User: The target is a Bro-N domain-containing protein.

Target sequence: MNELKLFENRQIRSTWDDEKEEWFFSIVDIVGALTESSNPRRYWSDLKRKITDEESGIELYEKIVQLKMQSSNGKFYSTDAADMAGIFRIIQSIPSPKAEPFKLWL

Starting nanobody: EVQLVESGGGLVQAGGSLRLSCVASGITLPREEMAWYRQPPGNERDWVATIYVEGTEYADSVKGRFTVSRDNAKNTLYLQMNSLEPEDTATYYCWDYNRIIWGQGTLVTVSS

Folding the sequences together gives this model.
Amino acid sequence: MNELKLFENRQIRSTWDDEKEEWFFSIVDIVGALTESSNPRRYWSDLKRKITDEESGIELYEKIVQLKMQSSNGKFYSTDAADMAGIFRIIQSIPSPKAEPFKLWL
Amino acid sequence: EVQLVESGGGLVQAGGSLRLSCVASGITLPREEMAWYRQPPGNERDWVATIYVEGTEYADSVKGRFTVSRDNAKNTLYLQMNSLEPEDTATYYCWDYNRIIWGQGTLVTVSS
């Protein structure tokens, strides 16, 4: 089951994982909402690299899954996603004043 | 065992060109995101270029001079570097976004 949710008028894609019984959220959408980066995809790719270069980041890497999600062009692409706990870990590494309001929104 | 092996580095004069290769073994070079990073002497790794299923992106410092490409038949990612500058001196690494693995690096030295 796919769902679009809004945070401060930014779309955050989400999907329900039947096996884990958890909601998973598009990480790139969250990066876009929390930063004003003109390229959230590249921002996330570099952040992912930095987090996983640290020994403490291995556990976080294991919580990132690839899910098919619909993009704005209507096509489905494999997209990095994480459940709420994984998202909380990721946004700790994003310097944004929107991080605390976003945690409350979840 | 999955490995990425970079090659093609060396000493080149400013204004010159080099082509780097990253050969994947133990996997098919994926359509997924692959990237080049570089580490200048005494500095942290910096992003250089990324190739996606649907396009490419470049750091501002290399845009117009570097081109990333892939050859699926040879299981190889390439970085064509033109108009090299001394500031391009670094060890260059390829990186697999999904598997979180690095190559061992290939040194590029650009002299004036």

Advisor: All structures and binding effects here, however plausible, are computed rather than measured.

User: Numbering each chain sequentially, the first round is V53D/I100V in the binder. What happens?

Advisor: Binder V53, in CDR2, has no stable contact with the target, while I100, in CDR3, rests against target K48, T52 and Y61. The variant is predicted to bind more tightly and becomes the working design.

The shorter V100 keeps target T52 and Y61 but leaves K48, and binder D53 finds no lasting partner. Elsewhere, binder E32 gains a backbone hydrogen bond to target R41, and binder Y97 settles against target W44. The loops may sit more snugly, though neither change can be credited alone.

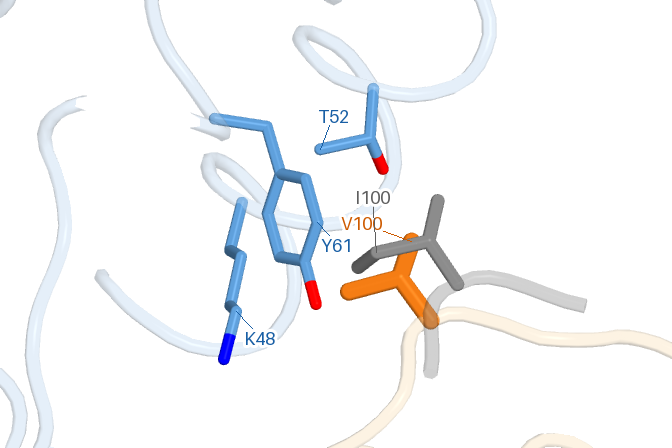
I100V beside target K48, T52 and Y61, with the old side chain in gray, the new one in orange and target residues in blue. Here and below, any dashes link polar atoms that lie close in one sampled model; the text follows the consensus of the predictions, so the two can differ.

User: What about Y97D?

Advisor: Binder Y97, in CDR3, lies against target W44, S45, K48 and D80. It hydrogen-bonds to W44 and D80, and through its backbone to K48. The change is predicted to be strongly deleterious, and no reliable binding arrangement emerges. Aspartate probably suffers both from losing the ring's contacts and from bringing negative charge near target D80.

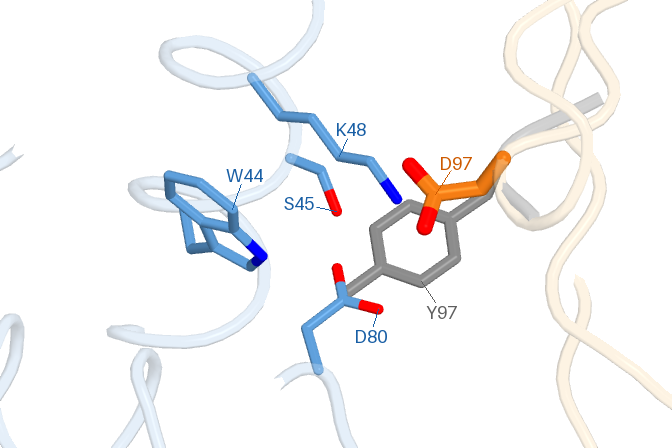
Y97D with target W44, S45, K48 and D80.

User: How does E32Q/W95H fare?

Advisor: Binder E32, in CDR1, touches target S78 besides making its backbone bond to R41, and binder W95, in CDR3, leans on target R49. The pair is predicted to bind much worse, with no dependable model of the complex. Histidine may offer the arginine too small a surface, but its effect cannot be separated from that of E32Q.

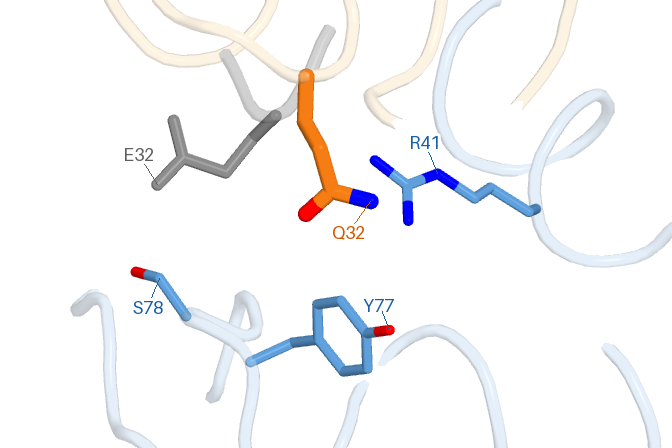
E32Q laid onto the working design's pose, near target R41, Y77 and S78.

User: And E33Q/Y52R/Y97D/R99S?

Advisor: Binder E33 forms a salt bridge with target R41 and a hydrogen bond to S45. Binder Y52 rests on target R41, binder Y97 occupies its site by target W44 and D80, and binder R99 grazes target Y61. The predicted effect is negative.

The binder shifts: its Q33 touches target R41, its D97 and E32 form salt bridges with that arginine, and its R52 and S99 have no stable partners. Binder T28 and P30 reach target S78 and Y77, but binder Y37 loses hydrogen bonds to target R42 and D46. The new contacts apparently fail to repay those lost.

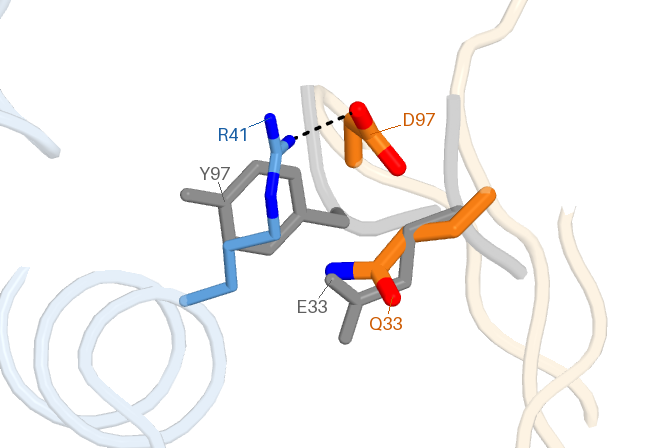
Y97D and E33Q near target R41, with the old binder laid onto the new pose.

User: What does Y52W/E54W/N98Q/R99V do?

Advisor: Binder Y52 contacts target R41, while binder E54 skims target K75 and Y77. Binder N98 hydrogen-bonds to target Q66 and, through its backbone, to target Y61, which binder R99 also brushes. The set is computed to be highly unfavorable. It yields no trustworthy pose, so crowding by the two tryptophans is only a guess.

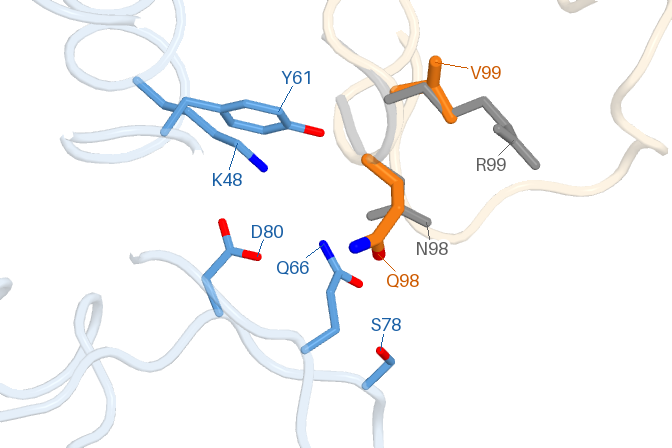
N98Q and R99V laid onto the working design's pose, with target K48, Y61, Q66, S78 and D80.

User: What happens with Y97L?

Advisor: The binder's tyrosine supplies both ring packing and hydrogen bonds at target W44 and D80. With leucine, the design is predicted to bind far more weakly and cannot be placed with confidence. Hydrophobicity alone seems insufficient, perhaps because a branched side chain fits poorly where a flat ring lies.

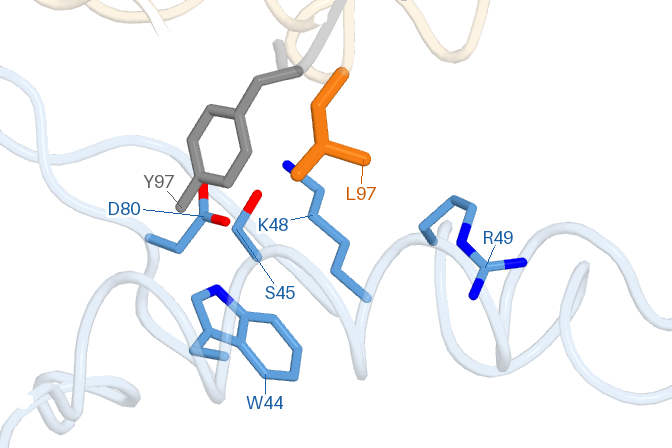
Y97L laid onto the working design's pose, among target W44, S45, K48, R49 and D80.

User: And Y97W?

Advisor: This replaces the same ring, nestled among target W44, S45, K48 and D80, with a larger aromatic group. The predicted effect is strongly negative, and no convincing complex forms. The indole may be too bulky for the site.

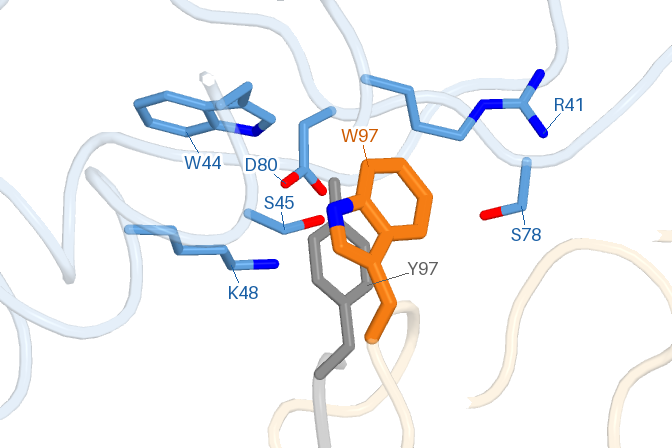
Y97W with target R41, W44, S45, K48, S78 and D80.

User: What comes of E54N?

Advisor: Binder E54, in CDR2, makes only glancing contact with target K75 and Y77. The variant is predicted to bind much worse, without a reliable pose. Such light contacts do not explain so large an effect, although the glutamate's charge may attract this lysine- and arginine-rich surface from a distance.

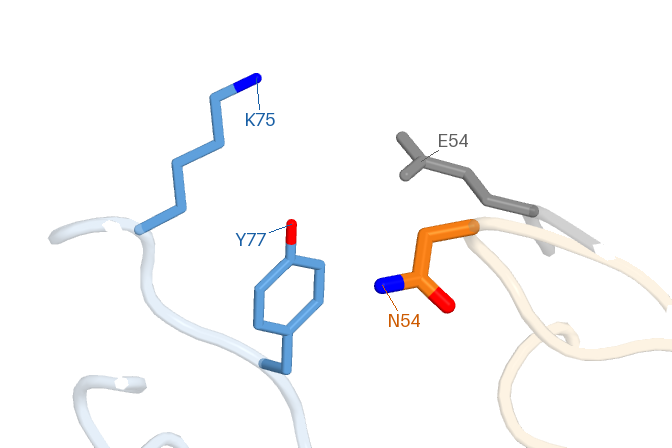
E54N beside target K75 and Y77.

User: How about E32Y/E54D?

Advisor: Binder E32 meets target R41 and S78, and binder E54 sits at the fringe of target K75 and Y77. Together the changes are predicted to be strongly deleterious, leaving the binder's placement uncertain. Aspartate retains the charge at 54, so the cost may come from its shorter reach, from the bulky tyrosine at 32, or from both.

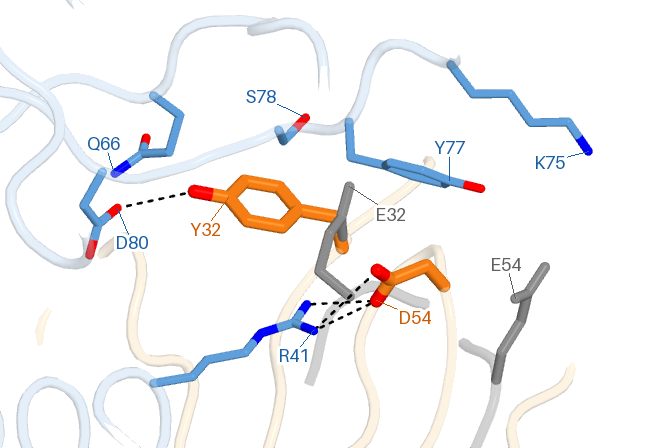
E32Y and E54D with target R41, Q66, K75, Y77, S78 and D80.

User: What does a round with Y52F/Y97D give?

Advisor: Binder Y52 lies against target R41, and binder Y97 hydrogen-bonds to target W44 and D80. The pair is computed to be unfavorable.

Binder F52 keeps the R41 contact. Binder D97 forms a salt bridge with target K48 but sits near the like charge of target D80. Binder T50 gains a hydrogen bond to target R42, and binder D53 and E54 reach target Y77. Repulsion and lost ring contacts at 97 plausibly outweigh these gains.

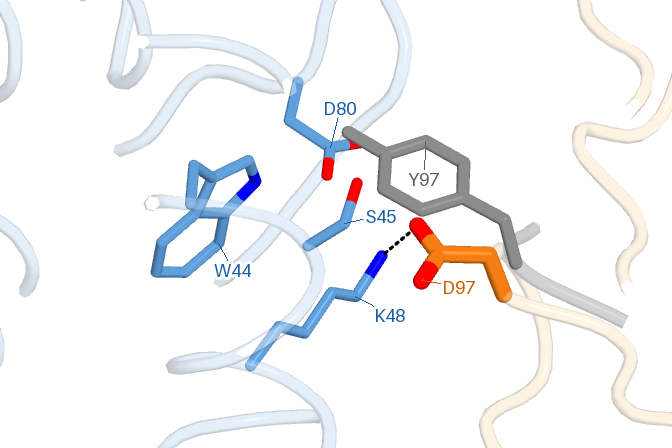
Y97D among target W44, S45, K48 and D80.

User: And E32T by itself?

Advisor: Binder E32 touches target S78 and bonds through its backbone to target R41. With threonine, the design is predicted to bind more weakly. T32 holds no lasting contact, and binder Y37 loses its hydrogen bond to target D46. A side chain that branches close to the backbone may alter how CDR1 sits.

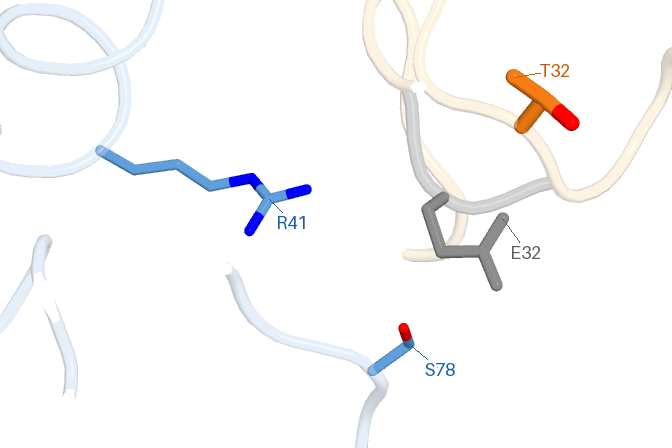
E32T near target R41 and S78.

User: What is the effect of E54L/N98H?

Advisor: Binder E54 lightly touches target K75 and Y77, while binder N98 hydrogen-bonds to target Y61 and Q66. The combination is computed to be very unfavorable, and no credible pose results. Removing the charge at 54 may hurt, as suggested for E54N, but the histidine could also contribute.

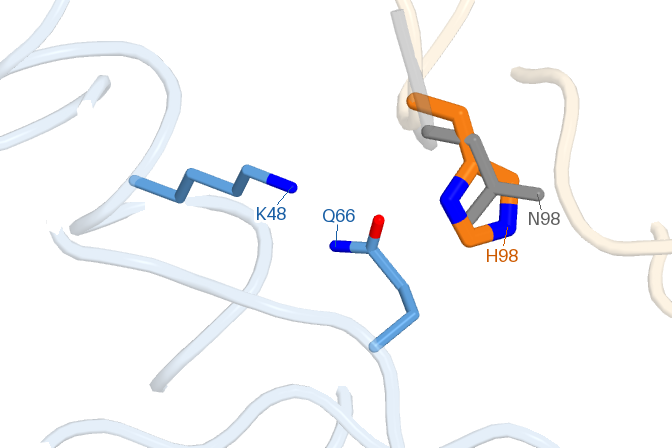
N98H beside target K48 and Q66.

User: How does Y52Q do?

Advisor: The ring of binder Y52, in CDR2, rests against target R41. The variant is predicted to bind worse. Q52 scarcely reaches the arginine, which suggests that an aromatic face better suits its flat, positively charged guanidinium group.

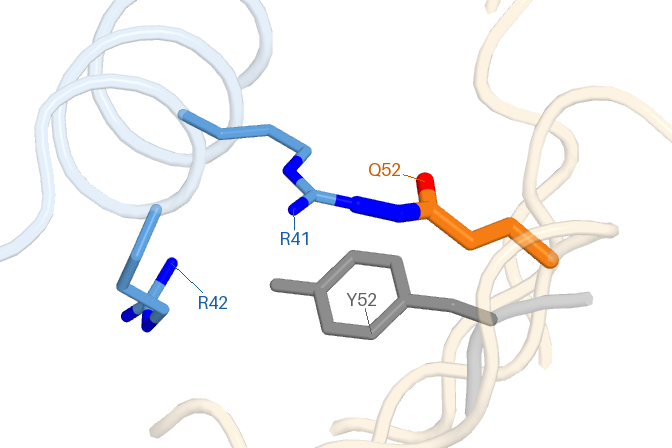
Y52Q with target R41 and R42.

User: What about Y97S?

Advisor: Binder Y97 spans target W44, S45, K48 and D80. The change is predicted to be deleterious. S97 retains only the backbone hydrogen bond to K48. Binder E32 trades target R41 for Q66 and S78, binder E33 loses its salt bridge to target R41, and binder Y37 loses its bond to target D46. The ring's packing appears to go without adequate compensation.

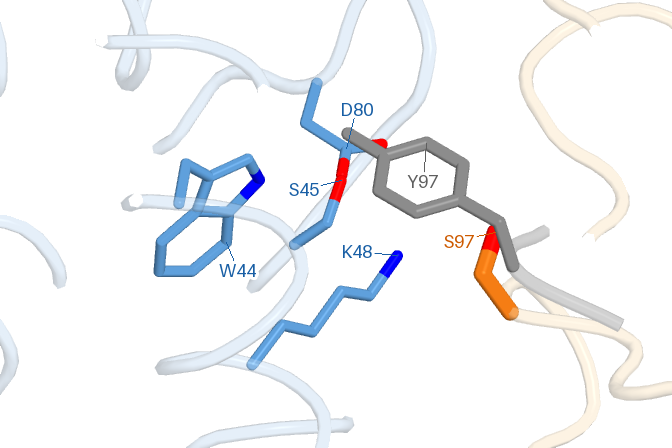
Y97S beside target W44, S45, K48 and D80.

User: And Y97F?

Advisor: Binder Y97 hydrogen-bonds to target W44 and D80, and phenylalanine lacks only its hydroxyl. The change is predicted to be beneficial and joins V53D/I100V in the working design.

F97 gives up those hydrogen bonds but still lies against target W44, S45, K48 and D80, keeping the backbone bond to K48. The ring's fit therefore seems more useful than the hydroxyl, whose bonds may not repay the cost of leaving water.

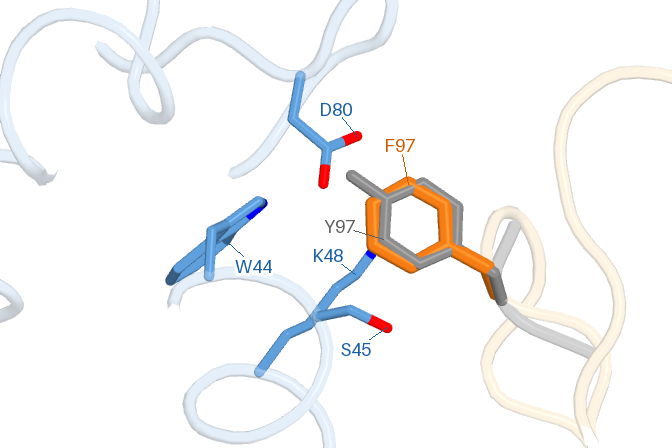
Y97F among target W44, S45, K48 and D80.

User: What follows from E33D/W95V/F97N/N98D?

Advisor: Binder E33 hydrogen-bonds to target S45, and binder W95 leans on target R49. Binder F97 fills the site just described, and binder N98 now only brushes target K48, Y61 and Q66. The variant is predicted to bind much more weakly.

The pose moves. Binder D33 and D98 both form salt bridges with target K48, yet both approach target D80. Binder N97 hydrogen-bonds to target R49, binder V95 loses contact, and binder W102 loses its bond to target D53. Clustered negative charge and the removal of two aromatic surfaces are likely causes.

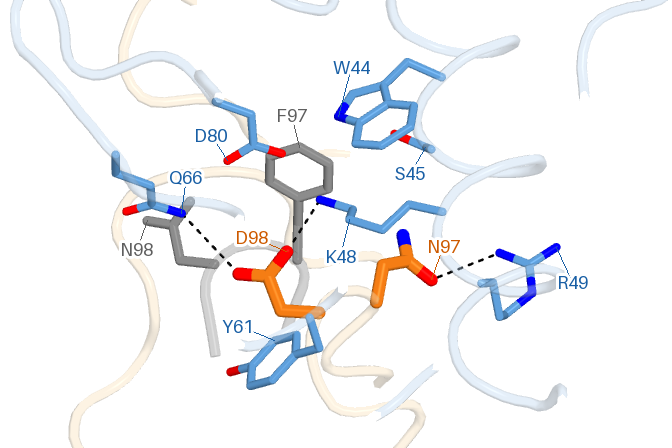
F97N and N98D with target W44, S45, K48, R49, Y61, Q66 and D80.

User: How does R99H fare?

Advisor: Binder R99, in CDR3, just grazes target Y61. The predicted effect is negative, so the working design keeps arginine. H99 gains a backbone hydrogen bond to Y61, and the contacts leave the decline unexplained.

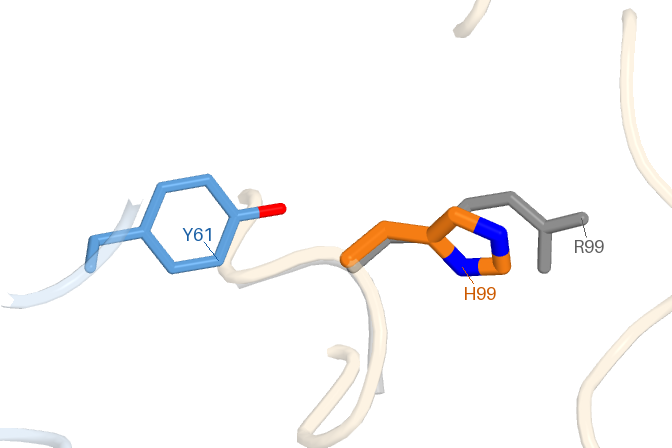
R99H beside target Y61.

User: And P30S/E32D/F97G/R99H?

Advisor: Binder P30 has no stable contact, and binder E32 now only skims target R41 and S78. Binder F97 lies against target W44, S45, K48 and D80, and binder R99 brushes target Y61. The set is predicted to bind better and becomes the working design.

Binder S30 and D32 have no lasting partners, H99 still only grazes target Y61, and binder G97 keeps just the backbone bond to target K48. Binder E33 gains a salt bridge with that lysine, and binder R31 meets target K68 despite their like charges. Glycine may give the loop freedom or make room for the salt bridge, but no single change can take the credit. R99H alone is computed to be unfavorable, so the other changes either outweigh it or alter its effect.

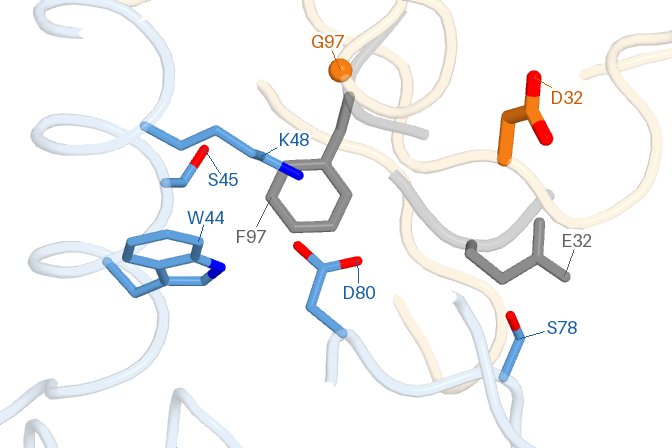
F97G and E32D with target W44, S45, K48, S78 and D80.

User: Which design comes out best overall?

Advisor: The one carrying P30S/E32D/V53D/F97G/R99H/I100V from these rounds, with glycine ultimately replacing the original Y97. It is predicted to bind far more tightly than the starting nanobody, with moderate confidence in the modelled interface.

Final sequence: EVQLVESGGGLVQAGGSLRLSCVASGITLSRDEMAWYRQPPGNERDWVATIYDEGTEYADSVKGRFTVSRDNAKNTLYLQMNSLEPEDTATYYCWDGNHVIWGQGTLVTVSS

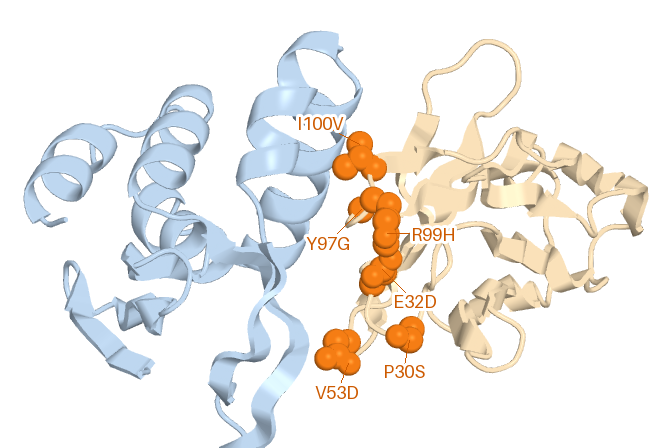
The whole final complex, with the target in pale blue, the binder in pale orange and side chains that differ from the start as orange spheres.

User: What does this target want from a binder?

Advisor: The predictions favor aromatic and acidic side chains facing its basic helical surface. Binder Y37, W95 and W102 lie against target R49, binder W47 against target R42, and binder Y52 against target R41. Binder E33 and E54 pair with target K48 and R41, respectively. At the edges, binder V100 covers target T52 and Y61, binder N98 meets target Y61 and Q66, and binder D53 rests on target Y77 and S78. Hydrogen bonds from binder T50, E57 and W102 to target R42, N39 and D53 complete the interface, though no round tests them.

At binder position 97, the favored designs keep the backbone bond to target K48, using either phenylalanine or, with its accompanying changes, glycine. Leucine, tryptophan, serine and aspartate are disfavored there. The predictions also argue against replacing binder E54, removing the ring at binder 52 and, less certainly, shrinking binder W95 or crowding extra acids near target D80.